Side-chain swaps in a minibinder against a bacterial ABM domain-containing protein

The starting design is a 90-residue minibinder that pairs its first strand with a strand of the target, a bacterial ABM domain-containing protein. The rest of its sheet covers a target helix, and its first helix lies beside the loop leading into the target strand. All structures and outcomes here are computed predictions, and none is a laboratory measurement.

Target sequence: MFVHMSIHSPRDAFRDHLRDSMHRFGGALENVDGFIDGGVFEDEKTGQLIGMCRWRSRQDMEENIHVAAEAVQHDDFDRWEYNPPTSFLLEEK

Starting binder sequence: SVFERAKELKKELKELIKELSKMPEFEDVEANVQAFVLEGIPSYFVVIKPKEPVEDEEIKEELKKVMEERAKYFKAFAEKHGVKIFVILS

This is the structural model for those sequences.
Amino acid sequence: MFVHMSIHSPRDAFRDHLRDSMHRFGGALENVDGFIDGGVFEDEKTGQLIGMCRWRSRQDMEENIHVAAEAVQHDDFDRWEYNPPTSFLLEEK
Amino acid sequence: SVFERAKELKKELKELIKELSKMPEFEDVEANVQAFVLEGIPSYFVVIKPKEPVEDEEIKEELKKVMEERAKYFKAFAEKHGVKIFVILS
């Protein structure tokens, strides 16, 4: 199992816009081969939004994540968040 | 900070996109950029696609070659600045 995770720092006025974008990112993958599931979470302490997508393999993720990137390609992230997200590629051990 | 560097290079990447859009050979394609930080490295998705939907398969193949030529500029940018660019041909 392989996980793609991203940590976003939304501006308060645009939290719902960013949350919606993150849901569209994961939603675009719903029927993609090798995609297991995804979720959008909030860190209650910091207010950061965390996206997580689970994949059967790194290769499945690498071959298909573009579908999600395309789904959010027109979103105004510069306006909605303080910084680009920090992303992680995690292998289950 | 890596975030400030990522934002600065995103601006430069957007300027490159604008300059490429002025070239006649690229008039029928467009590009969008999203930034992120991966393993401490500024990283970008760059989606290249036709400006208008195309149904003719021969025209689609010609546009794909145009998009591949445009992609070379983004790969050169990535090498020059030491960043990662994931080019997506839509």

Binder Val37 makes backbone hydrogen bonds with target Pro85 and Ser87, while binder Lys10 and Lys14 form salt bridges with target Asp78. Each trial alters the template, meaning the best design so far, and is compared with it.

Trial 1 swaps binder glutamate 39 to glutamine, at a loop position that grazes target Ser87. Computed binding goes down. Gln39 gains a backbone hydrogen bond to Ser87, so the contacts do not explain the loss.

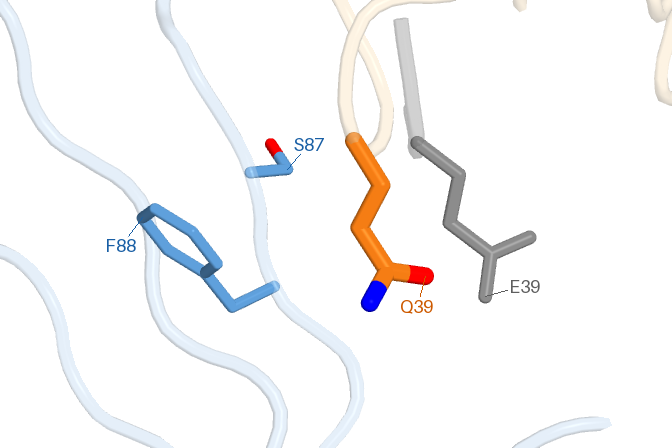
Glutamate 39 to glutamine near target Ser87 and Phe88, with the old side chain gray, the new one orange and target residues blue. In every panel, a dashed line is a polar contact in that particular model; the text counts only contacts that most of the models share.

Trial 2 changes binder lysine 7 to glutamate. This helix lysine hydrogen-bonds to target Asn83 and the Tyr82 backbone, and rests against Pro84. The modelled interface deteriorates sharply, and no reliable pose emerges. Glutamate cannot donate those bonds and may be repelled by target Asp78.

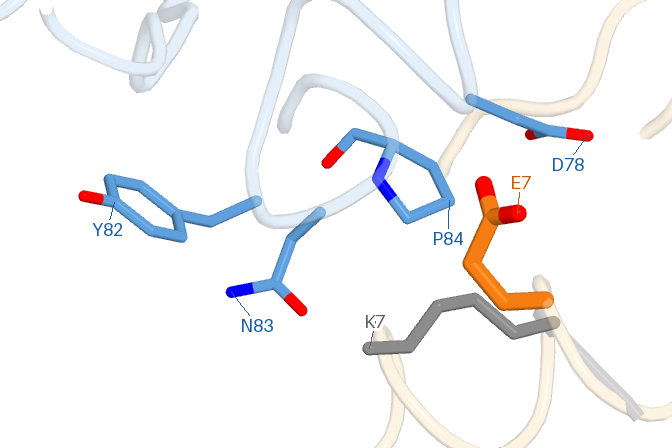
Lysine 7 to glutamate, overlaid on the earlier pose, with target Asp78, Tyr82, Asn83 and Pro84.

Trial 3 combines alanine 35 to arginine with valine 47 to isoleucine in the binder's sheet. Ala35 touches target Pro84, and Val47 meets target Glu70 and Gln73. The pair is predicted to destabilize the complex severely. The binder's placement becomes uncertain, perhaps because arginine crowds Pro84, though either swap could be responsible.

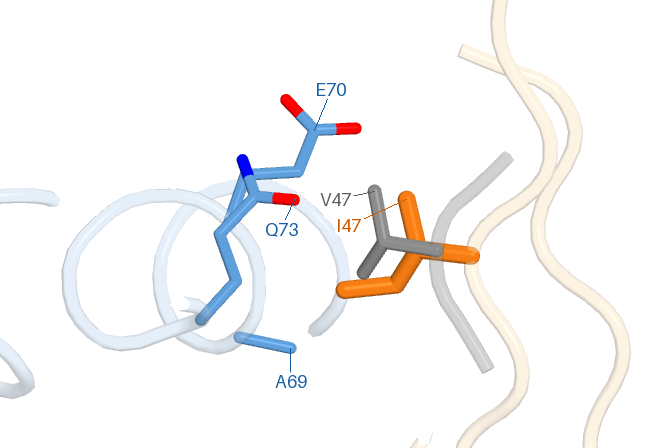
Valine 47 to isoleucine beside target Ala69, Glu70 and Gln73.

In trial 4 the swap is binder phenylalanine 36 to tryptophan, where the first strand lies against target Pro85. Computed binding is essentially unchanged, and the template stays. Trp36 keeps Pro85 and reaches target His4 and Ser87, while binder Glu39 gains a backbone bond to Ser87. A larger ring seems to fit without benefit.

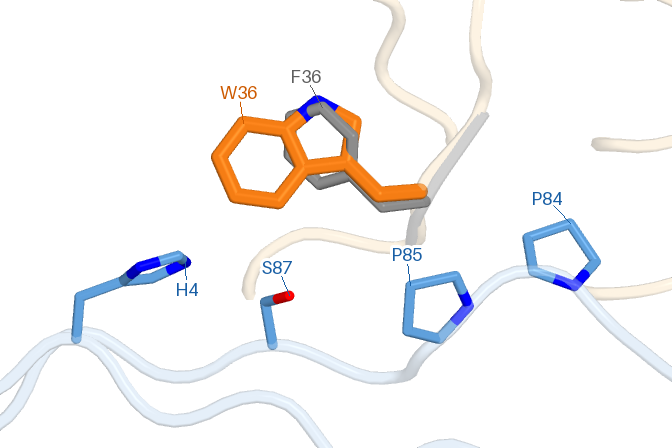
Phenylalanine 36 to tryptophan with target His4, Pro85 and Ser87.

Trial 5 takes the binder's terminal serine 90 to tyrosine. The serine only brushes target Glu70. The variant scores below the template. Tyr90 contacts target His66 and Glu70, hydrogen-bonding to the histidine, and binder Asn32 engages target Gln73. However, binder Ile88 loses its packing against Glu70, which may outweigh these gains.

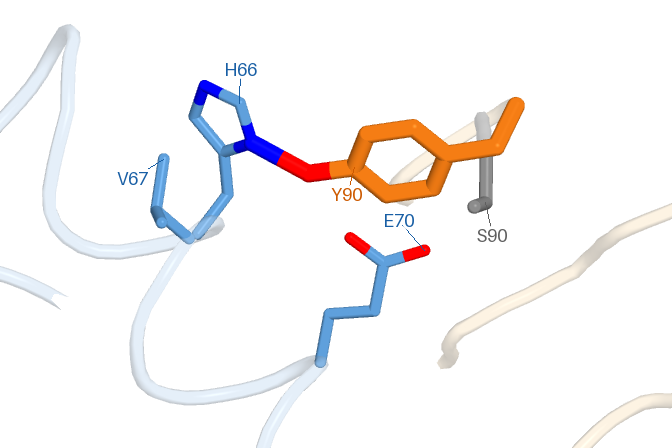
Serine 90 to tyrosine near target His66 and Glu70.

Trial 6 changes binder alanine 35 to leucine, on the first strand opposite target Pro84. This is predicted to weaken binding greatly. No dependable pose remains, suggesting that the space holding a methyl group is too tight for leucine.

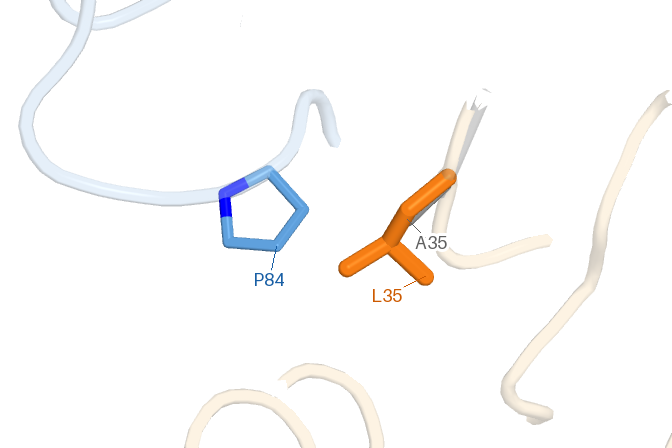
Alanine 35 to leucine beside target Pro84.

Trial 7 swaps binder alanine 35 to tryptophan at the same contact with target Pro84. Computed binding drops steeply, again without a settled pose. Bulk here probably hinders the neighboring strand pairing.

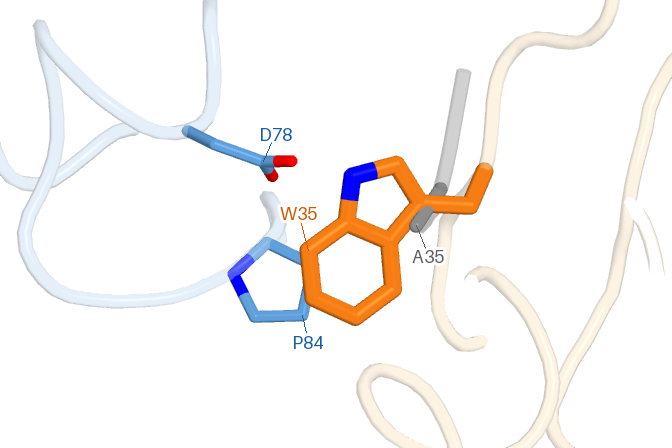
Alanine 35 to tryptophan with target Asp78 and Pro84.

Trial 8 changes binder alanine 6 to histidine, a first-helix position in marginal contact with target Pro84. The design scores far below the template and cannot be placed reliably. The ring may crowd Pro84 or disturb the binder's own packing.

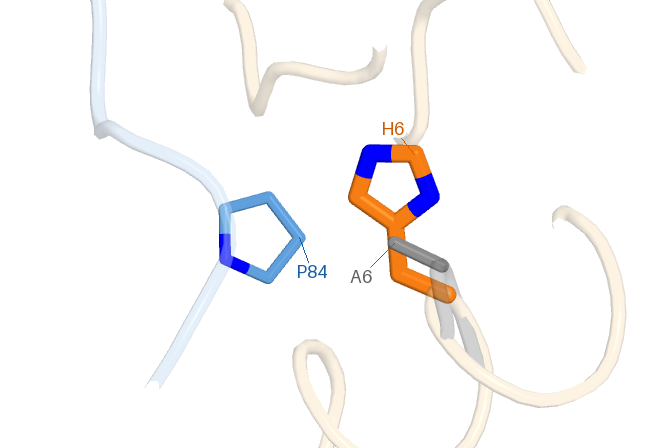
Alanine 6 to histidine near target Pro84.

Trial 9 swaps binder lysine 49 to asparagine. From the second strand, the lysine skims target Gln73 and His74. The modelled interface improves greatly, and this becomes the template. Binder Asn49 and Asn32 both now hydrogen-bond to Gln73. A short amide plausibly partners that glutamine better than a long, flexible, charged side chain.

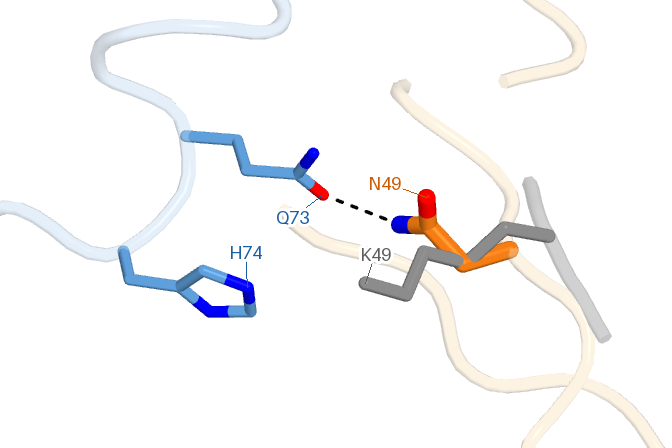
Lysine 49 to asparagine with target Gln73 and His74.

Trial 10 takes binder leucine 38 to lysine, where the first strand packs against target Ser87 and Leu89. The swap is predicted to destabilize the complex markedly, leaving the pose uncertain. A charge probably suits the nonpolar surface of target Leu89 poorly.

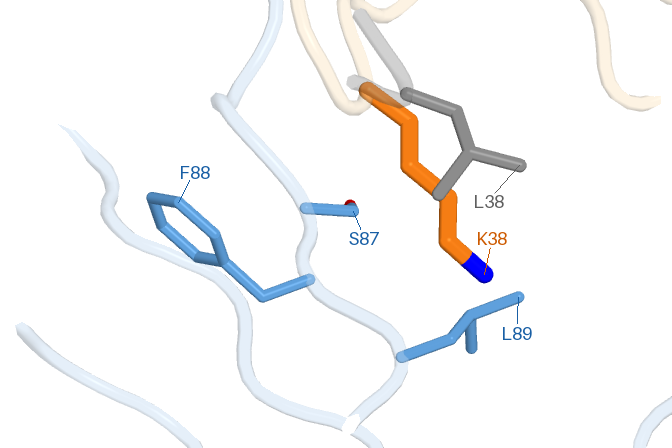
Leucine 38 to lysine, overlaid on the earlier pose, with target Ser87 and Leu89.

Trial 11 changes the binder's own leucine 89 to isoleucine, a third-strand position without lasting target contact. Computed binding goes down sharply. Isoleucine makes no lasting contact either, so the interface offers no explanation.

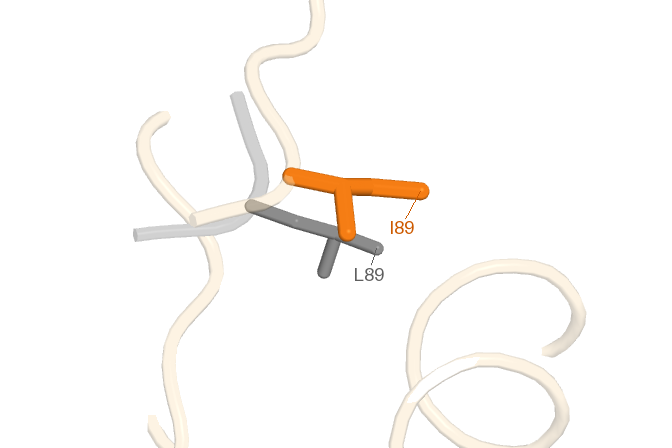
Leucine 89 to isoleucine, with no target residue close enough to draw.

Trial 12 pairs binder alanine 35 to phenylalanine with phenylalanine 45 to arginine. Ala35 touches target Pro84, and Phe45 covers target Ile65 and Ala69. The modelled interface deteriorates badly. Phe35 still meets Pro84, but Arg45 hardly reaches Ala69. Binder Phe3 and Lys7 lose contacts along the target loop, although binder Ser90 gains a hydrogen bond to target Glu70. Crowding and lost nonpolar packing could both contribute.

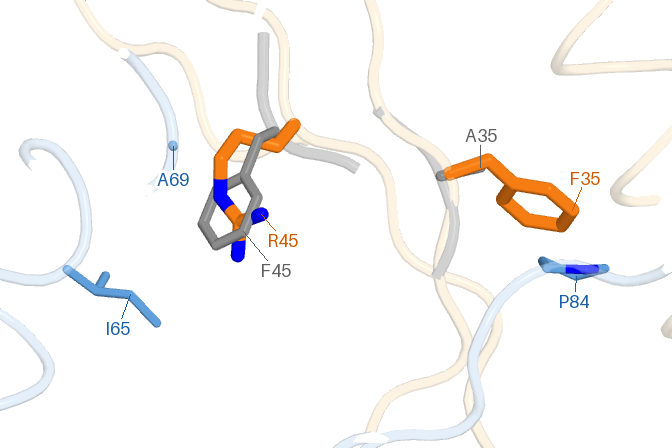
Alanine 35 to phenylalanine and phenylalanine 45 to arginine, with target Ile65, Ala69 and Pro84.

Trial 13 swaps binder glutamine 34 to arginine. This first-strand glutamine hydrogen-bonds to the backbone of target Ala69 and leans on Phe77. The result scores far below the template. Arg34 keeps Phe77 but loses the bond, suggesting that the shorter, neutral amide fits the target backbone better.

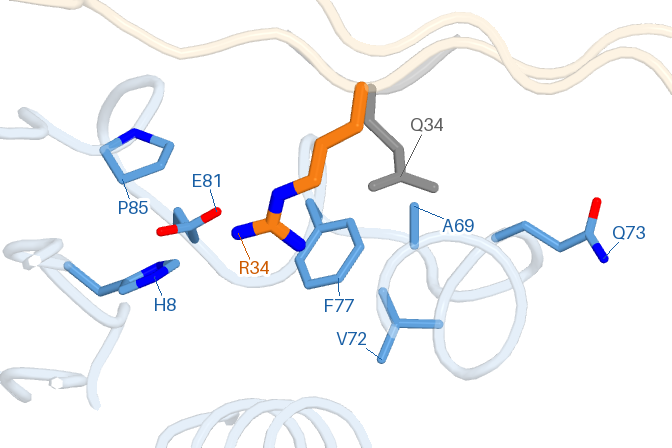
Glutamine 34 to arginine among target Ala69, Val72, Gln73 and Phe77.

Trial 14 changes binder glutamate 30 to leucine, where the first strand lightly touches target His74. It is predicted to weaken binding substantially, and no trustworthy pose results. So faint an original contact does not readily explain the loss.

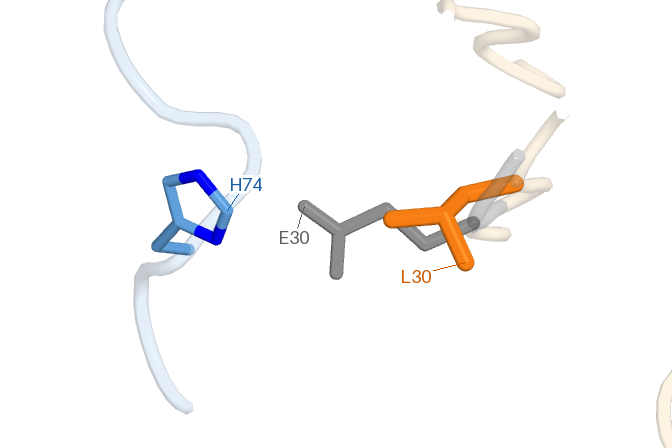
Glutamate 30 to leucine, overlaid on the earlier pose, near target His74.

Trial 15 swaps binder leucine 38 to methionine at the contact with target Ser87 and Leu89. Computed binding goes down. Met38 retains only Leu89, so branched leucine probably fills this spot better than a flexible, unbranched chain.

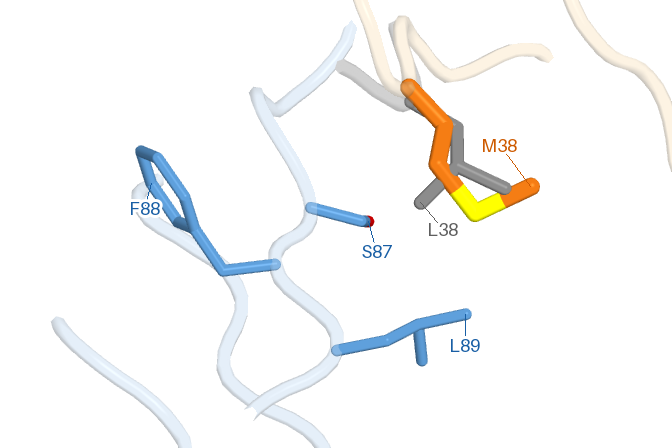
Leucine 38 to methionine with target Ser87 and Leu89.

Trial 16 takes binder phenylalanine 36 to leucine, against target Pro85. The modelled interface deteriorates strongly. Leu36 still touches Pro85, but binder Val47 loses target Glu70. Since tryptophan is tolerated, the proline seems to prefer a flat aromatic face.

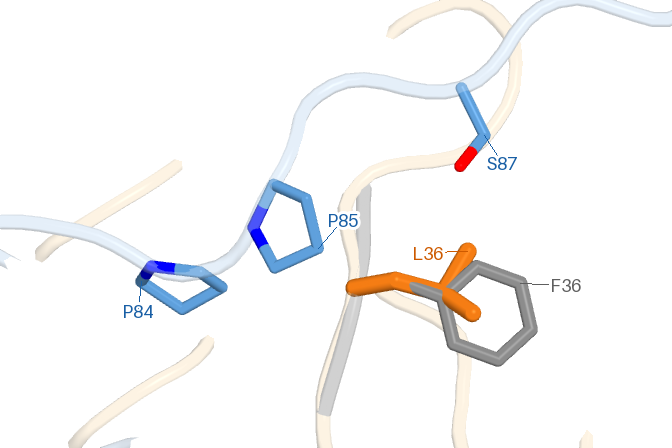
Phenylalanine 36 to leucine beside target Pro84, Pro85 and Ser87.

Trial 17 combines binder phenylalanine 45 to histidine with arginine 70 to methionine. Phe45, on the second strand, contacts target Ile65 and Ala69, while Arg70, in the second helix, has no persistent target contact. Together the swaps are predicted to strengthen binding, and both enter the template. His45 touches only Ala69 and Met70 stays off the interface, so the contacts leave the gain unexplained.

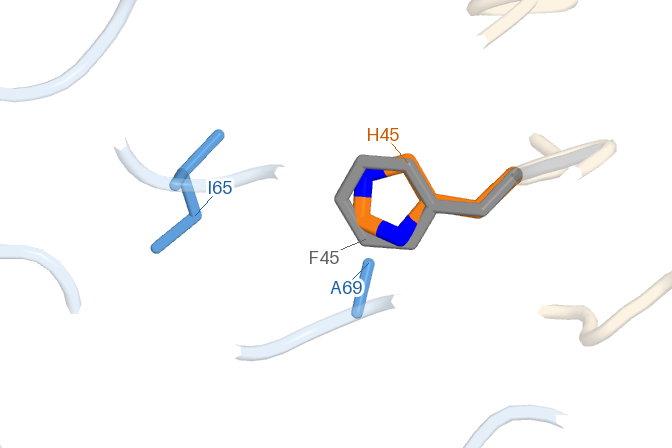
Phenylalanine 45 to histidine with target Ile65 and Ala69.

Trial 18 changes binder histidine 45 to phenylalanine at the contact with target Ala69, keeping Met70. The variant scores far below the template, with no reliable pose. Histidine therefore matters, at least alongside Met70, perhaps because its smaller, more polar ring sits more easily against the target helix.

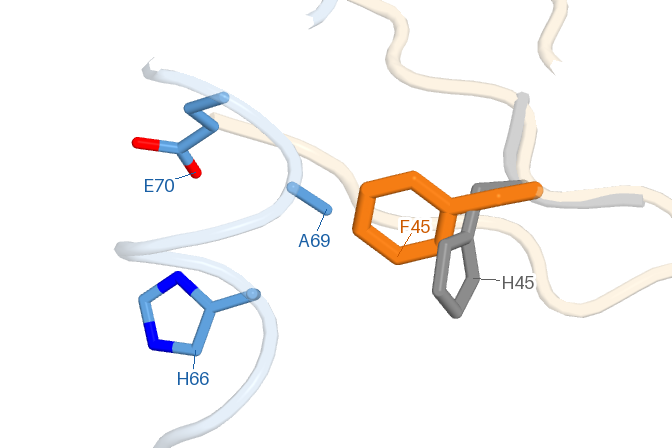
Histidine 45 to phenylalanine, overlaid on the earlier pose, with target His66, Ala69 and Glu70.

Trial 19 swaps binder phenylalanine 86 to methionine, on the third strand, where the ring makes no sustained target contact. Computed binding goes up, and the swap is kept. Met86 reaches target Ile65, binder Asn32 packs against target Gln73, and the hydrogen bond from binder Asn49 to Gln73 reappears. Flexible methionine can probably extend to a nonpolar patch that the rigid ring misses.

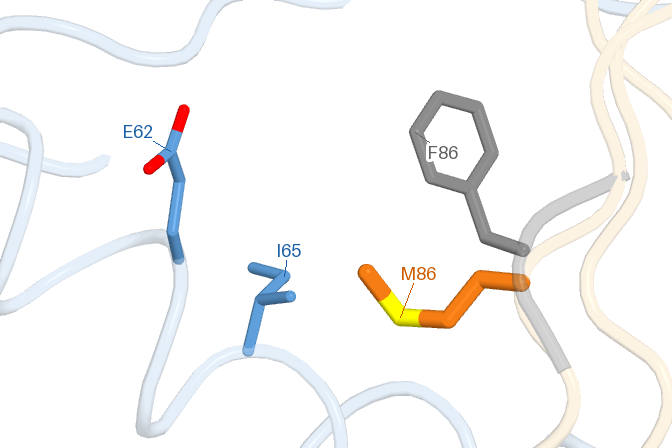
Phenylalanine 86 to methionine near target Glu62 and Ile65.

The best design overall comes from trial 19 and carries Asn49, His45, Met70 and Met86. It scores far above the starting design, and its interface is predicted with confidence.

Final binder sequence: SVFERAKELKKELKELIKELSKMPEFEDVEANVQAFVLEGIPSYHVVINPKEPVEDEEIKEELKKVMEEMAKYFKAFAEKHGVKIMVILS

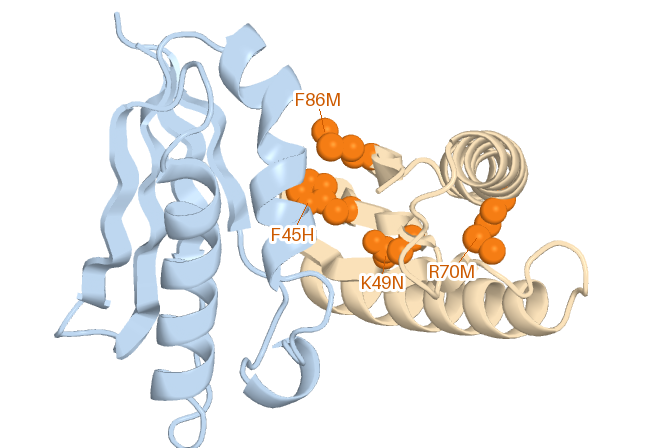
The final complex, with the target pale blue, the binder pale orange and side chains that differ from the start as orange spheres.

Against this target, the predictions favor strand pairing through binder Val37, surrounded by a small Ala35 against target Pro84, an aromatic residue 36 on target Pro85, and Leu38 on target Ser87 and Leu89. On the binder's first helix, they favor a small residue 6 and a hydrogen-bond donor, Lys7, facing the target loop. Binder Lys10 and Lys14 keep their salt bridges to target Asp78, though neither is varied.

Around target Gln73, the predictions favor neutral amides, namely binder Gln34 and Asn49, supported by Asn32. Along the target helix, they favor binder His45 on Ala69, at least with Met70 present, and binder Met86 on Ile65. They disfavor bulk at binder positions 6 and 35, charge reversal at 7, positive charge at 34 or 38, and loss of the ring at 36. Binder Glu30 and Leu89 also appear worth keeping, despite having little or no contact with the target.